How can an antibody grip a surface where acidic and basic side chains lie beside hydrophobic groups and exposed backbone? That is the problem posed by this site on a Paenibacillus recombinase family protein, which spans helices, strands and loops.

Target sequence: MSDKEAVIYCRVGREEQLMDKEAIIYCRTATTEQDINAQLELCKKHANEQGYTIENVFWDHGVSTNADRPKFDDLRKFMDGNPNGTLIVSSYDRLHRDSISMYNFIQFAKGANYNVVSASNNDSSLKELELICGIDKMVKEQEASE

Starting antibody Fv: VH: QVQLQESGPGLVKPSETLSLTCTVSGFLVSKRGWHWVRQAPGKGLEWLGVIYSSGYTDYNTPFTSRLTISVDTSKNQFSLKLSSVTAADTAVYYCARNLGRSDNHWGQGTLVTVSS VL: EIVLTQSPDFQSVTPKEKVTITCRASQSIHKVLHWYQQKPDQSPKLLIKHASILESGIPSRFSGSGSGTDFTLTINSLEAEDAATYYCQQNLGGLATFGQGTKLEIK

Folding the sequences together gives this model.
């Protein structure tokens, strides 16, 4: 590789890396407007501390994980059309509480090349959560075939 | 280099369906969000809608009953159909890749006139 | 629906002067606001994303600022080639809208 070719390659790759420190936020509450603002501020603080620019925000106000979540559906569409990003939530249970659904979402996020992060100090790592949810999914699928 | 090119009839009769196609070259249509935006003569830009790689669409609220955006991956194209057109639908129609992202790209636009 | 209102609608400006264009959103859109330039008979071109991030290849005389509901596009030393119509655009939550536009002319 010539010095000129190496410089051109590095410049293009570096420019894309510099421009890819962007995150999207998802919030969900079943309660008052104040609760959703608290989630959003926690996610914004985490984004600022990690050097992310907030690209977009999606929220479902007053909606449980068991109900239709139109903005969560919009989030998944956005991730699919805008791959290679970061999704920030205040805690992973804002996405799903059910192990099977959470495992499937993690696989979806991998397919879209998304890093999924929690702003909560109390959440396990995403890798640990994936393992736990995967085991639970496998056990439940085995029980259903019996 | 990605290129987007709008094509379709330049004249459409009132009450009929306006149909446009955007041909994408240099990039796969199945990989991003693909938008339609229009601009009436002497007026501003108006977002119509988007289709994502999954085939899911979002439409601007006034158009939800009349607008269909679709994708044909075999031809690397995406399309617009706007039903029940009136003179108010006369505009330059643009197709675009992504809005508000660094890979944003626009077609050159095509004028569609709605007239008897 | 999130409405974007630009000000002014039109401005006639002498070269090398500083130009400020504002965009106000009907509700908070955080920094989910982008600026486009459209020269006569041309397609729009993205100038600034996420309120303040200048796109590659755009002259450094362009800058953006703001968060929440109030946003500003600034051209620090206007060039003749900057004669164009400028649009703000938001896509918070995936649905997009454009401002009505600000036309700049050079004296």
């Amino acid at each position: 590789m010539s010095d000129k070719e190496a410089v051109i390659y590095c410049r293009v790759g570096r420019e894309e890396q510099l421009m890819d420190k962007e995150a999207i936020i998802y919030c969900r509450t079943a309660t008052t407007e104040q609760d959703i603002n608290a989630q959003l501020e926690l996610c914004k603080k985490h984004a600022n501390e990690q050097g992310y620019t907030i690209e977009n925000v999606f929220w479902d106000h007053g909606v449980s994980t068991n109900a239709d979540r139109p903005k969560f559906d919009d989030l998944r569409k956005f991730m699919d059309g805008n791959p290679n990003g970061t999704l920030i939530v205040s805690s992973y249970d804002r996405l799903h509480r059910d192990s099977i659904s959470m495992y499937n979402f993690i696989q979806f996020a991998k397919g879209a090349n998304y890093n999924v992060v929690s702003a909560s100090n109390n959440d396990s790592s995403l890798k640990e959560l994936e393992l736990i949810c995967g085991i639970d999914k496998m056990v439940k699928e085995q029980e259903a075939s019996e | 280099q990605v290129q987007l090119q709008e094509s379709g009839p330049g004249l459409v009769k009132p009450s009929e369906t306006l149909s446009l196609t955007c041909t994408v070259s240099g990039f796969l249509v199945s990989k991003r969000g693909w938008h339609w935006v229009r601009q009436a003569p002497g007026k501003g830009l108006e977002w119509l809608g988007v289709i994502y790689s999954s085939g899911y669409t979002d439409y601007n609220t006034p158009f939800t009953s009349r607008l269909t955006i679709s994708v044909d991956t075999s031809k690397n194209q995406f399309s617009l159909k706007l039903s029940s057109v009136t003179a108010a639908d006369t505009a330059v129609y643009y197709c675009a890749r992504n809005l508000g992202r660094s890979d944003n790209h626009w077609g050159q636009g095509t004028l569609v006139t709605v007239s008897s | 629906e999130i409405v974007l209102t630009q000000s002014p609608d039109f401005q006639s400006v002498t070269p090398k002067e500083k130009v400020t264009i504002t965009c106000r959103a009907s509700q908070s859109i955080h920094k989910v606001l982008h600026w486009y330039q459209q020269k006569p008979d041309q397609s729009p071109k993205l100038l600034i994303k996420h309120a303040s991030i200048l796109e590659s290849g755009i002259p450094s005389r362009f800058s953006g600022s703001g968060s929440g509901t109030d946003f500003t596009l600034t051209i620090n030393s206007l060039e003749a080639e900057d004669a164009a119509t400028y649009y703000c655009q938001q896509n918070l939550g995936g649905l997009a809208t454009f401002g009505q536009g600000t036309k700049l002319e050079i004296k």

Every structure here is computed, as is every verdict on binding; nothing is measured. Numbering runs sequentially along each chain. Each design is compared with the baseline, the best so far, initially the starting Fv.

## Heavy-chain D58N/R101D

The D58N/R101D variant, set against the baseline, is predicted to be a far weaker binder. Heavy-chain Asp58 and Arg101 form salt bridges with target Lys77 and Glu55, respectively, and the variant has no reliable pose. Losing these charge pairs probably hurts, though the two swaps' effects cannot be separated.

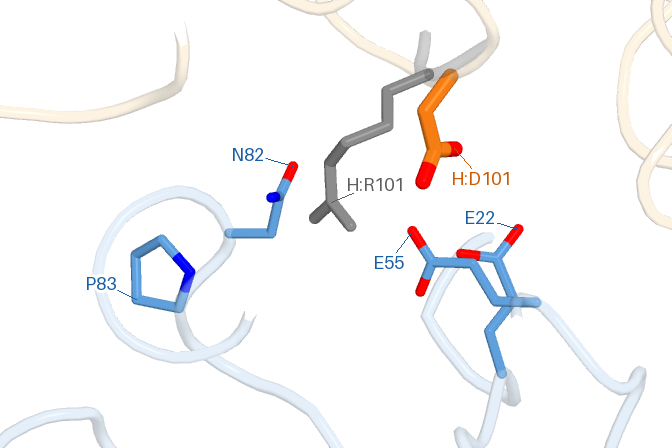
Heavy-chain R101D overlaid on the baseline pose near target Glu55 and Asn82, with the old side chain gray, the new orange and target residues blue. In every panel, a dashed line is a polar contact in that particular model; a bond that most other predictions lack is treated as absent in the text.

## Light-chain E55M

Once E55M is made, the modelled interaction is severely undermined. Light-chain Glu55 has no steady contact with the target, yet the methionine variant cannot be placed with confidence. The contacts do not explain this loss.

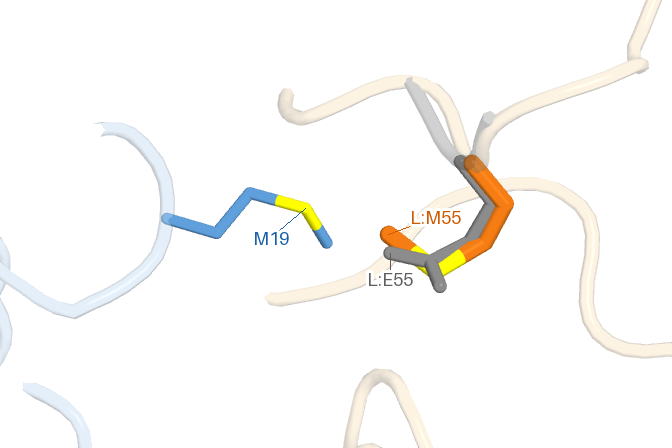
Light-chain E55M overlaid on the baseline pose near target Met19.

## Heavy-chain S53G/R101E

S53G/R101E pushes predicted binding sharply downward, leaving the pose uncertain. Glycine removes the heavy-chain Ser53 hydroxyl that hydrogen-bonds to target Asp80, while glutamate reverses the charge facing target Glu55. Either swap could be responsible.

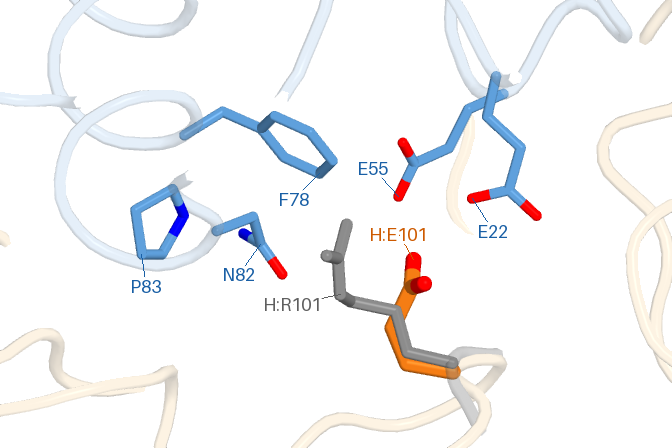
Heavy-chain R101E overlaid on the baseline pose near target Glu22, Glu55 and Asn82.

## Light-chain N91H

Consider N91H: relative to the baseline, predicted affinity is greatly lowered. Light-chain Asn91 makes a backbone hydrogen bond to target Asn56. Histidine could in principle keep that bond, but no convincing complex emerges, so its ring may fit poorly.

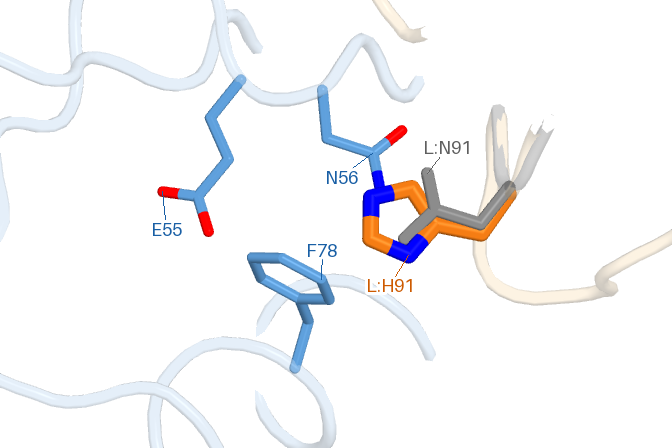
Light-chain N91H beside target Glu55, Asn56 and Phe78.

## Heavy-chain K31G

With K31G, the Fv is expected to bind more loosely. Heavy-chain Lys31 only grazes target Asp80, Gly81 and Pro83, so lost contacts hardly account for the variant's unsettled pose. Glycine may make CDR-H1 too flexible.

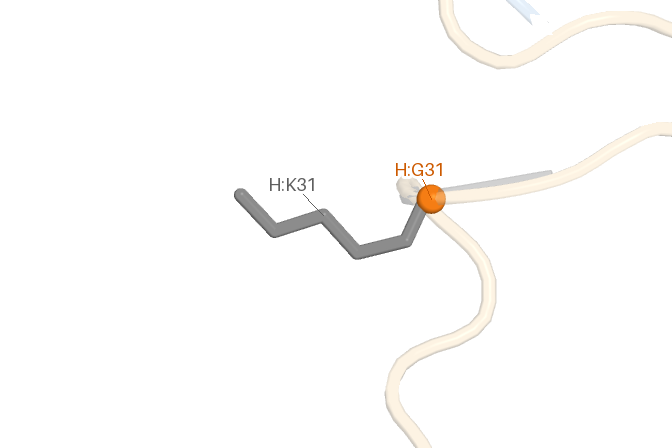
Heavy-chain K31G overlaid on the baseline pose, with no target residue near enough to draw.

## Heavy-chain R32K

Variant R32K shows a large loss in computed affinity. Heavy-chain Arg32 rests against target Pro83, whereas the lysine variant finds no dependable placement. Since charge is conserved, the missing feature may be arginine's flat guanidinium group.

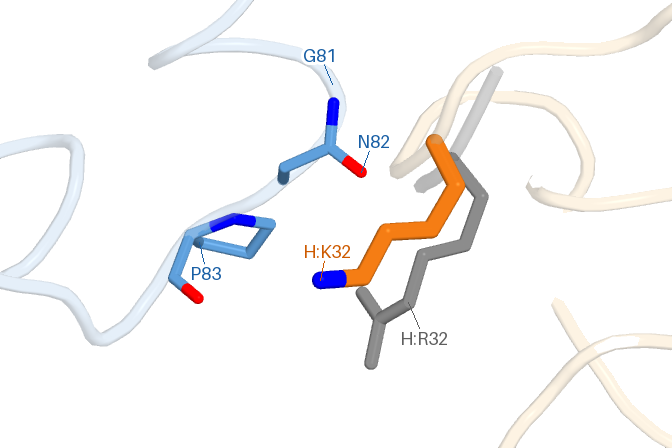
Heavy-chain R32K overlaid on the baseline pose near target Gly81, Asn82 and Pro83.

## Heavy-chain S53L

The S53L variant is a much weaker binder than the baseline in prediction, with no clear pose. Heavy-chain Ser53 hydrogen-bonds to both the backbone and side chain of target Asp80. Leucine's side chain can do neither, and probably crowds this polar spot.

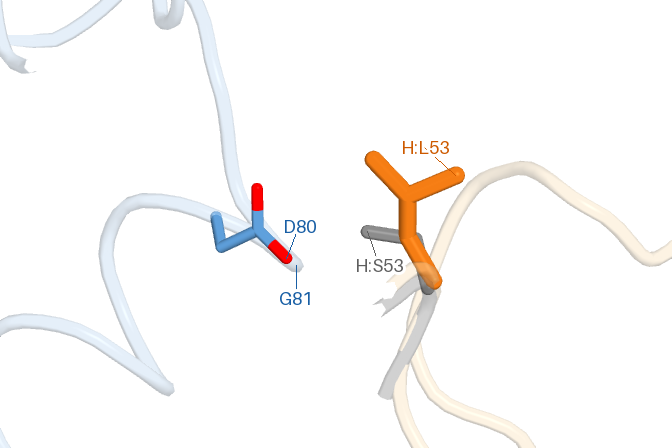
Heavy-chain S53L beside target Asp80 and Gly81.

## Heavy-chain Y56E

Once Y56E is made, the predicted interaction is greatly strengthened. Heavy-chain Tyr56 lies against target Lys77 and hydrogen-bonds to it. Glutamate keeps the packing and trades that bond for a salt bridge with target Arg76. An acid plausibly suits these adjacent basic residues on the helix. This design becomes the baseline.

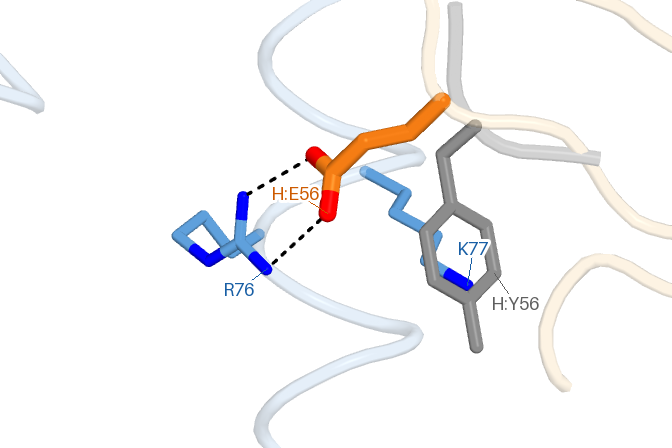
Heavy-chain Y56E beside target Arg76 and Lys77.

## Light-chain K49Y/L92F

K49Y/L92F pushes computed binding far downward, and no trustworthy pose remains. Light-chain Lys49, a framework residue, forms salt bridges with target Asp20 and Glu22, while light-chain Leu92 touches target Val57. The cause could be lost charge, added bulk or both.

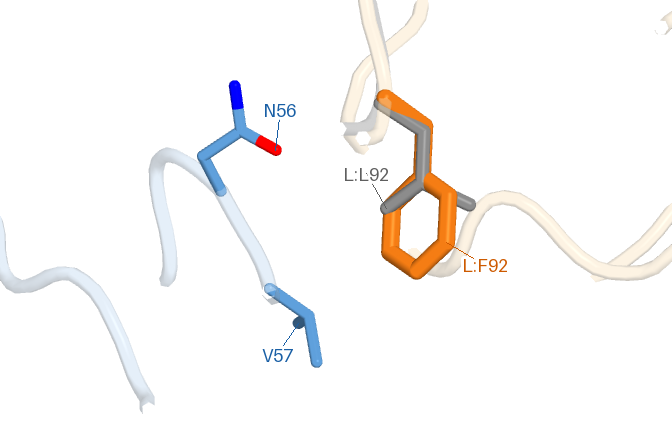
Light-chain L92F overlaid on the baseline pose near target Asn56 and Val57.

## Heavy-chain S54G/L99I

Consider S54G/L99I: predicted affinity falls below the baseline's. Heavy-chain position 54 keeps its backbone hydrogen bond to target Asp80, and heavy-chain position 99 makes no lasting target contact before or after. These unchanged contacts leave the loss unexplained.

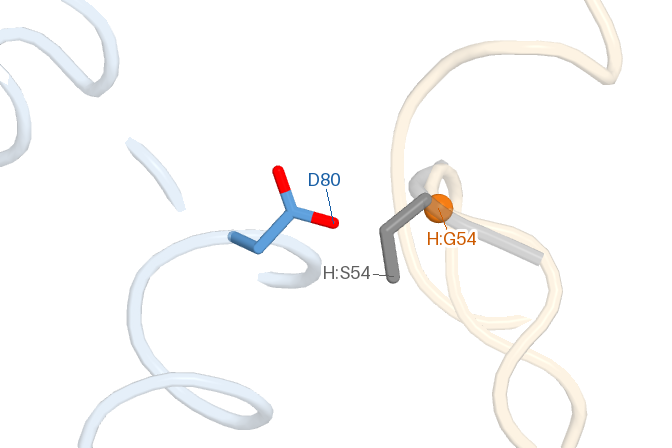
Heavy-chain S54G beside target Asp80.

## Heavy-chain Y52L

With Y52L, the Fv is modelled as binding more loosely. Heavy-chain Tyr52 covers target Lys77 and Gly81, but leucine reaches only the lysine. A broad ring likely fills the space over the target's glycine better than a short, branched side chain does.

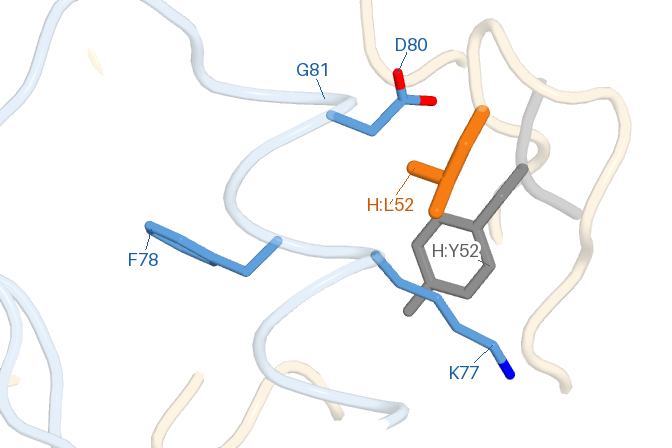
Heavy-chain Y52L beside target Lys77 and Gly81.

## Light-chain G93N

Variant G93N brings a loss in predicted affinity. Light-chain Asn93 keeps glycine's backbone hydrogen bond to target Asn56, adds another to target Val57, and meets target Phe58, Trp59 and Lys71. More contact need not help: stripping water from an amide beside aromatic rings may cost more than it returns.

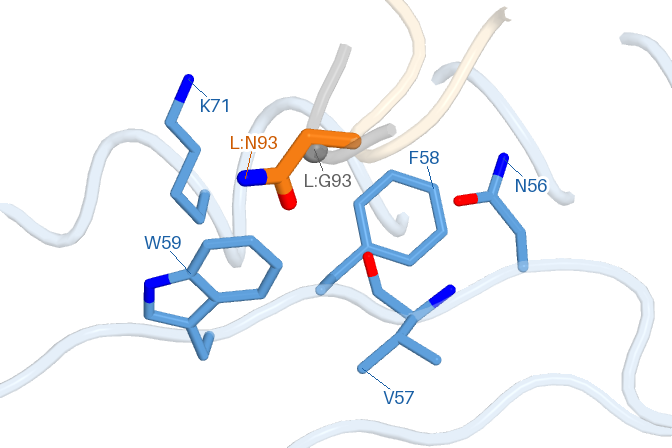
Light-chain G93N beside target Phe58, Trp59 and Lys71.

## Light-chain G93F

The G93F variant, set against the baseline, is predicted to be a stronger binder. Light-chain Phe93 retains the backbone bond to target Asn56 and nestles against target Val57, Phe58, Trp59 and Lys71. Asparagine reaches much the same patch, so the difference probably lies in matching a largely nonpolar surface with a nonpolar ring. G93F joins heavy-chain Y56E in the baseline.

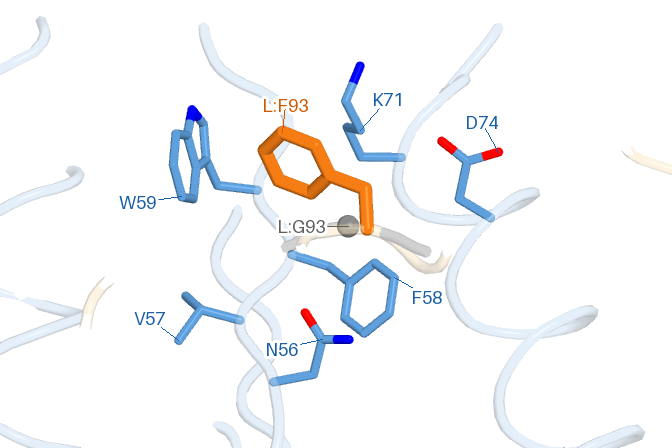
Light-chain G93F beside target Val57, Phe58, Trp59 and Lys71.

## Heavy-chain S53N/light-chain H30F

Once S53N/H30F is made, the modelled interaction is strengthened. Heavy-chain Asn53 keeps a backbone hydrogen bond to target Asp80 and replaces serine's side-chain bond with packing. Light-chain Phe30 gives up histidine's hydrogen bond to target Lys44, but spreads from target Val57 onto Leu40 and Trp59. Better hydrophobic coverage is a plausible reason, although neither swap is tested alone. Both enter the baseline.

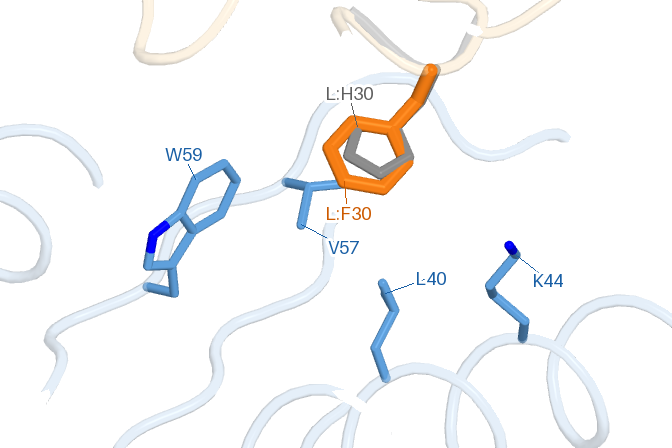
Light-chain H30F beside target Leu40, Lys44, Val57 and Trp59.

## Heavy-chain R32Y

R32Y leaves predicted binding about where it was. Tyrosine leans on target Pro83 as arginine does, and heavy-chain Arg101 gains a hydrogen bond to target Tyr114 without evident benefit. Together with the lysine result, this suggests that a flat group matters more here than charge. The baseline keeps arginine.

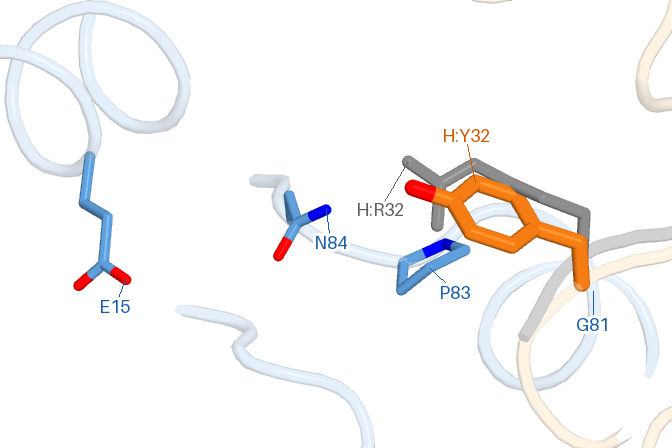
Heavy-chain R32Y beside target Gly81, Pro83 and Asn84.

## Heavy-chain G33D/N53H

Consider G33D/N53H: computed affinity is greatly lowered, and the pose becomes unreliable. In the baseline, heavy-chain Gly33 bonds backbone to backbone with target Gly81, and heavy-chain Asn53 sits against target Asp80. Either larger side chain might obstruct this close approach, and the new aspartate could also repel the target's.

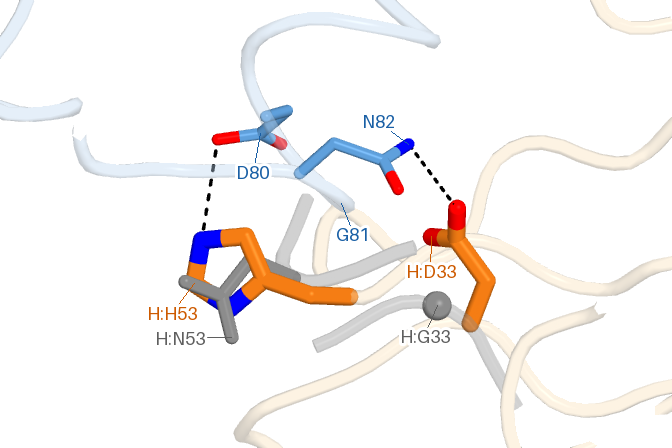
Heavy-chain G33D/N53H beside target Asp80, Gly81 and Asn82.

## Heavy-chain R101K

With R101K, the Fv is predicted to bind more loosely. Lysine keeps the salt bridge to target Glu55 and adds one to target Glu22, but loses arginine's hydrogen bonds to the backbone of target Asn82 and Pro83. Heavy-chain Arg32 also loses contact with that proline. Charge alone seems insufficient without arginine's spread of hydrogen-bond donors.

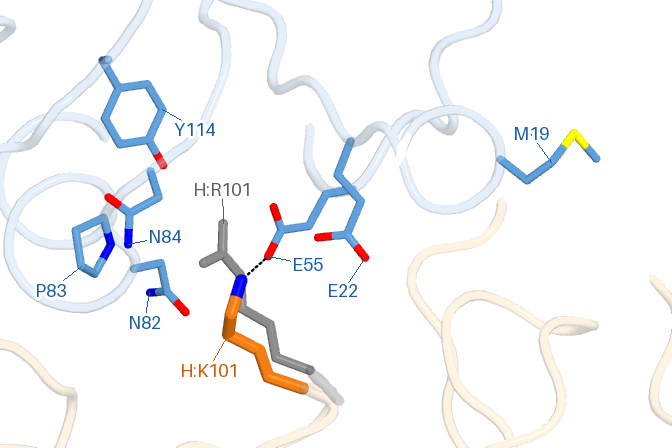
Heavy-chain R101K beside target Glu22, Glu55, Asn82 and Pro83.

## What this target wants

The best design overall carries heavy-chain S53N/Y56E and light-chain H30F/G93F, and is predicted to bind far better than the starting Fv.

Its sequence: VH: QVQLQESGPGLVKPSETLSLTCTVSGFLVSKRGWHWVRQAPGKGLEWLGVIYNSGETDYNTPFTSRLTISVDTSKNQFSLKLSSVTAADTAVYYCARNLGRSDNHWGQGTLVTVSS VL: EIVLTQSPDFQSVTPKEKVTITCRASQSIFKVLHWYQQKPDQSPKLLIKHASILESGIPSRFSGSGSGTDFTLTINSLEAEDAATYYCQQNLFGLATFGQGTKLEIK

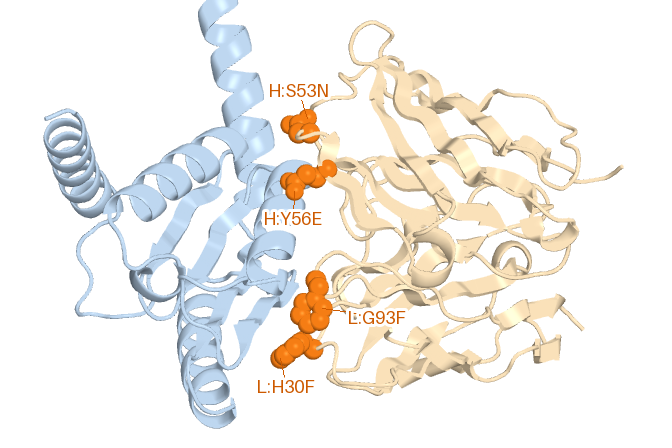
The final complex, with the target pale blue, the binder pale orange and side chains that differ from the start as orange spheres.

On the light chain, the predictions favor nonpolar rings over the target patch around Val57 and Trp59: phenylalanine at light-chain position 93 and, less certainly, at 30. They also favor keeping light-chain Asn91 and Glu55, and probably light-chain Lys49 opposite target Glu22.

On the heavy chain, they favor arginine at 101, pairing with target Glu55 while bonding to the nearby loop backbone. Heavy-chain Glu56 and Asp58 supply acids near target Lys77, although the salt bridge to target Arg76 is absent from the final model. Heavy-chain position 52 prefers tyrosine to leucine, and position 32 accepts a flat arginine or tyrosine. Small residues at heavy-chain 33, 53 and 54 hold backbone bonds to target Asp80 and Gly81.

The predictions argue against leucine at heavy-chain 53, glycine at heavy-chain 31, an amide at light-chain 93 and, from paired swaps only, an acid at heavy-chain 101. They also disfavor lysine as a stand-in for arginine at heavy-chain 32 or 101, where shape and hydrogen bonding appear to count beyond charge.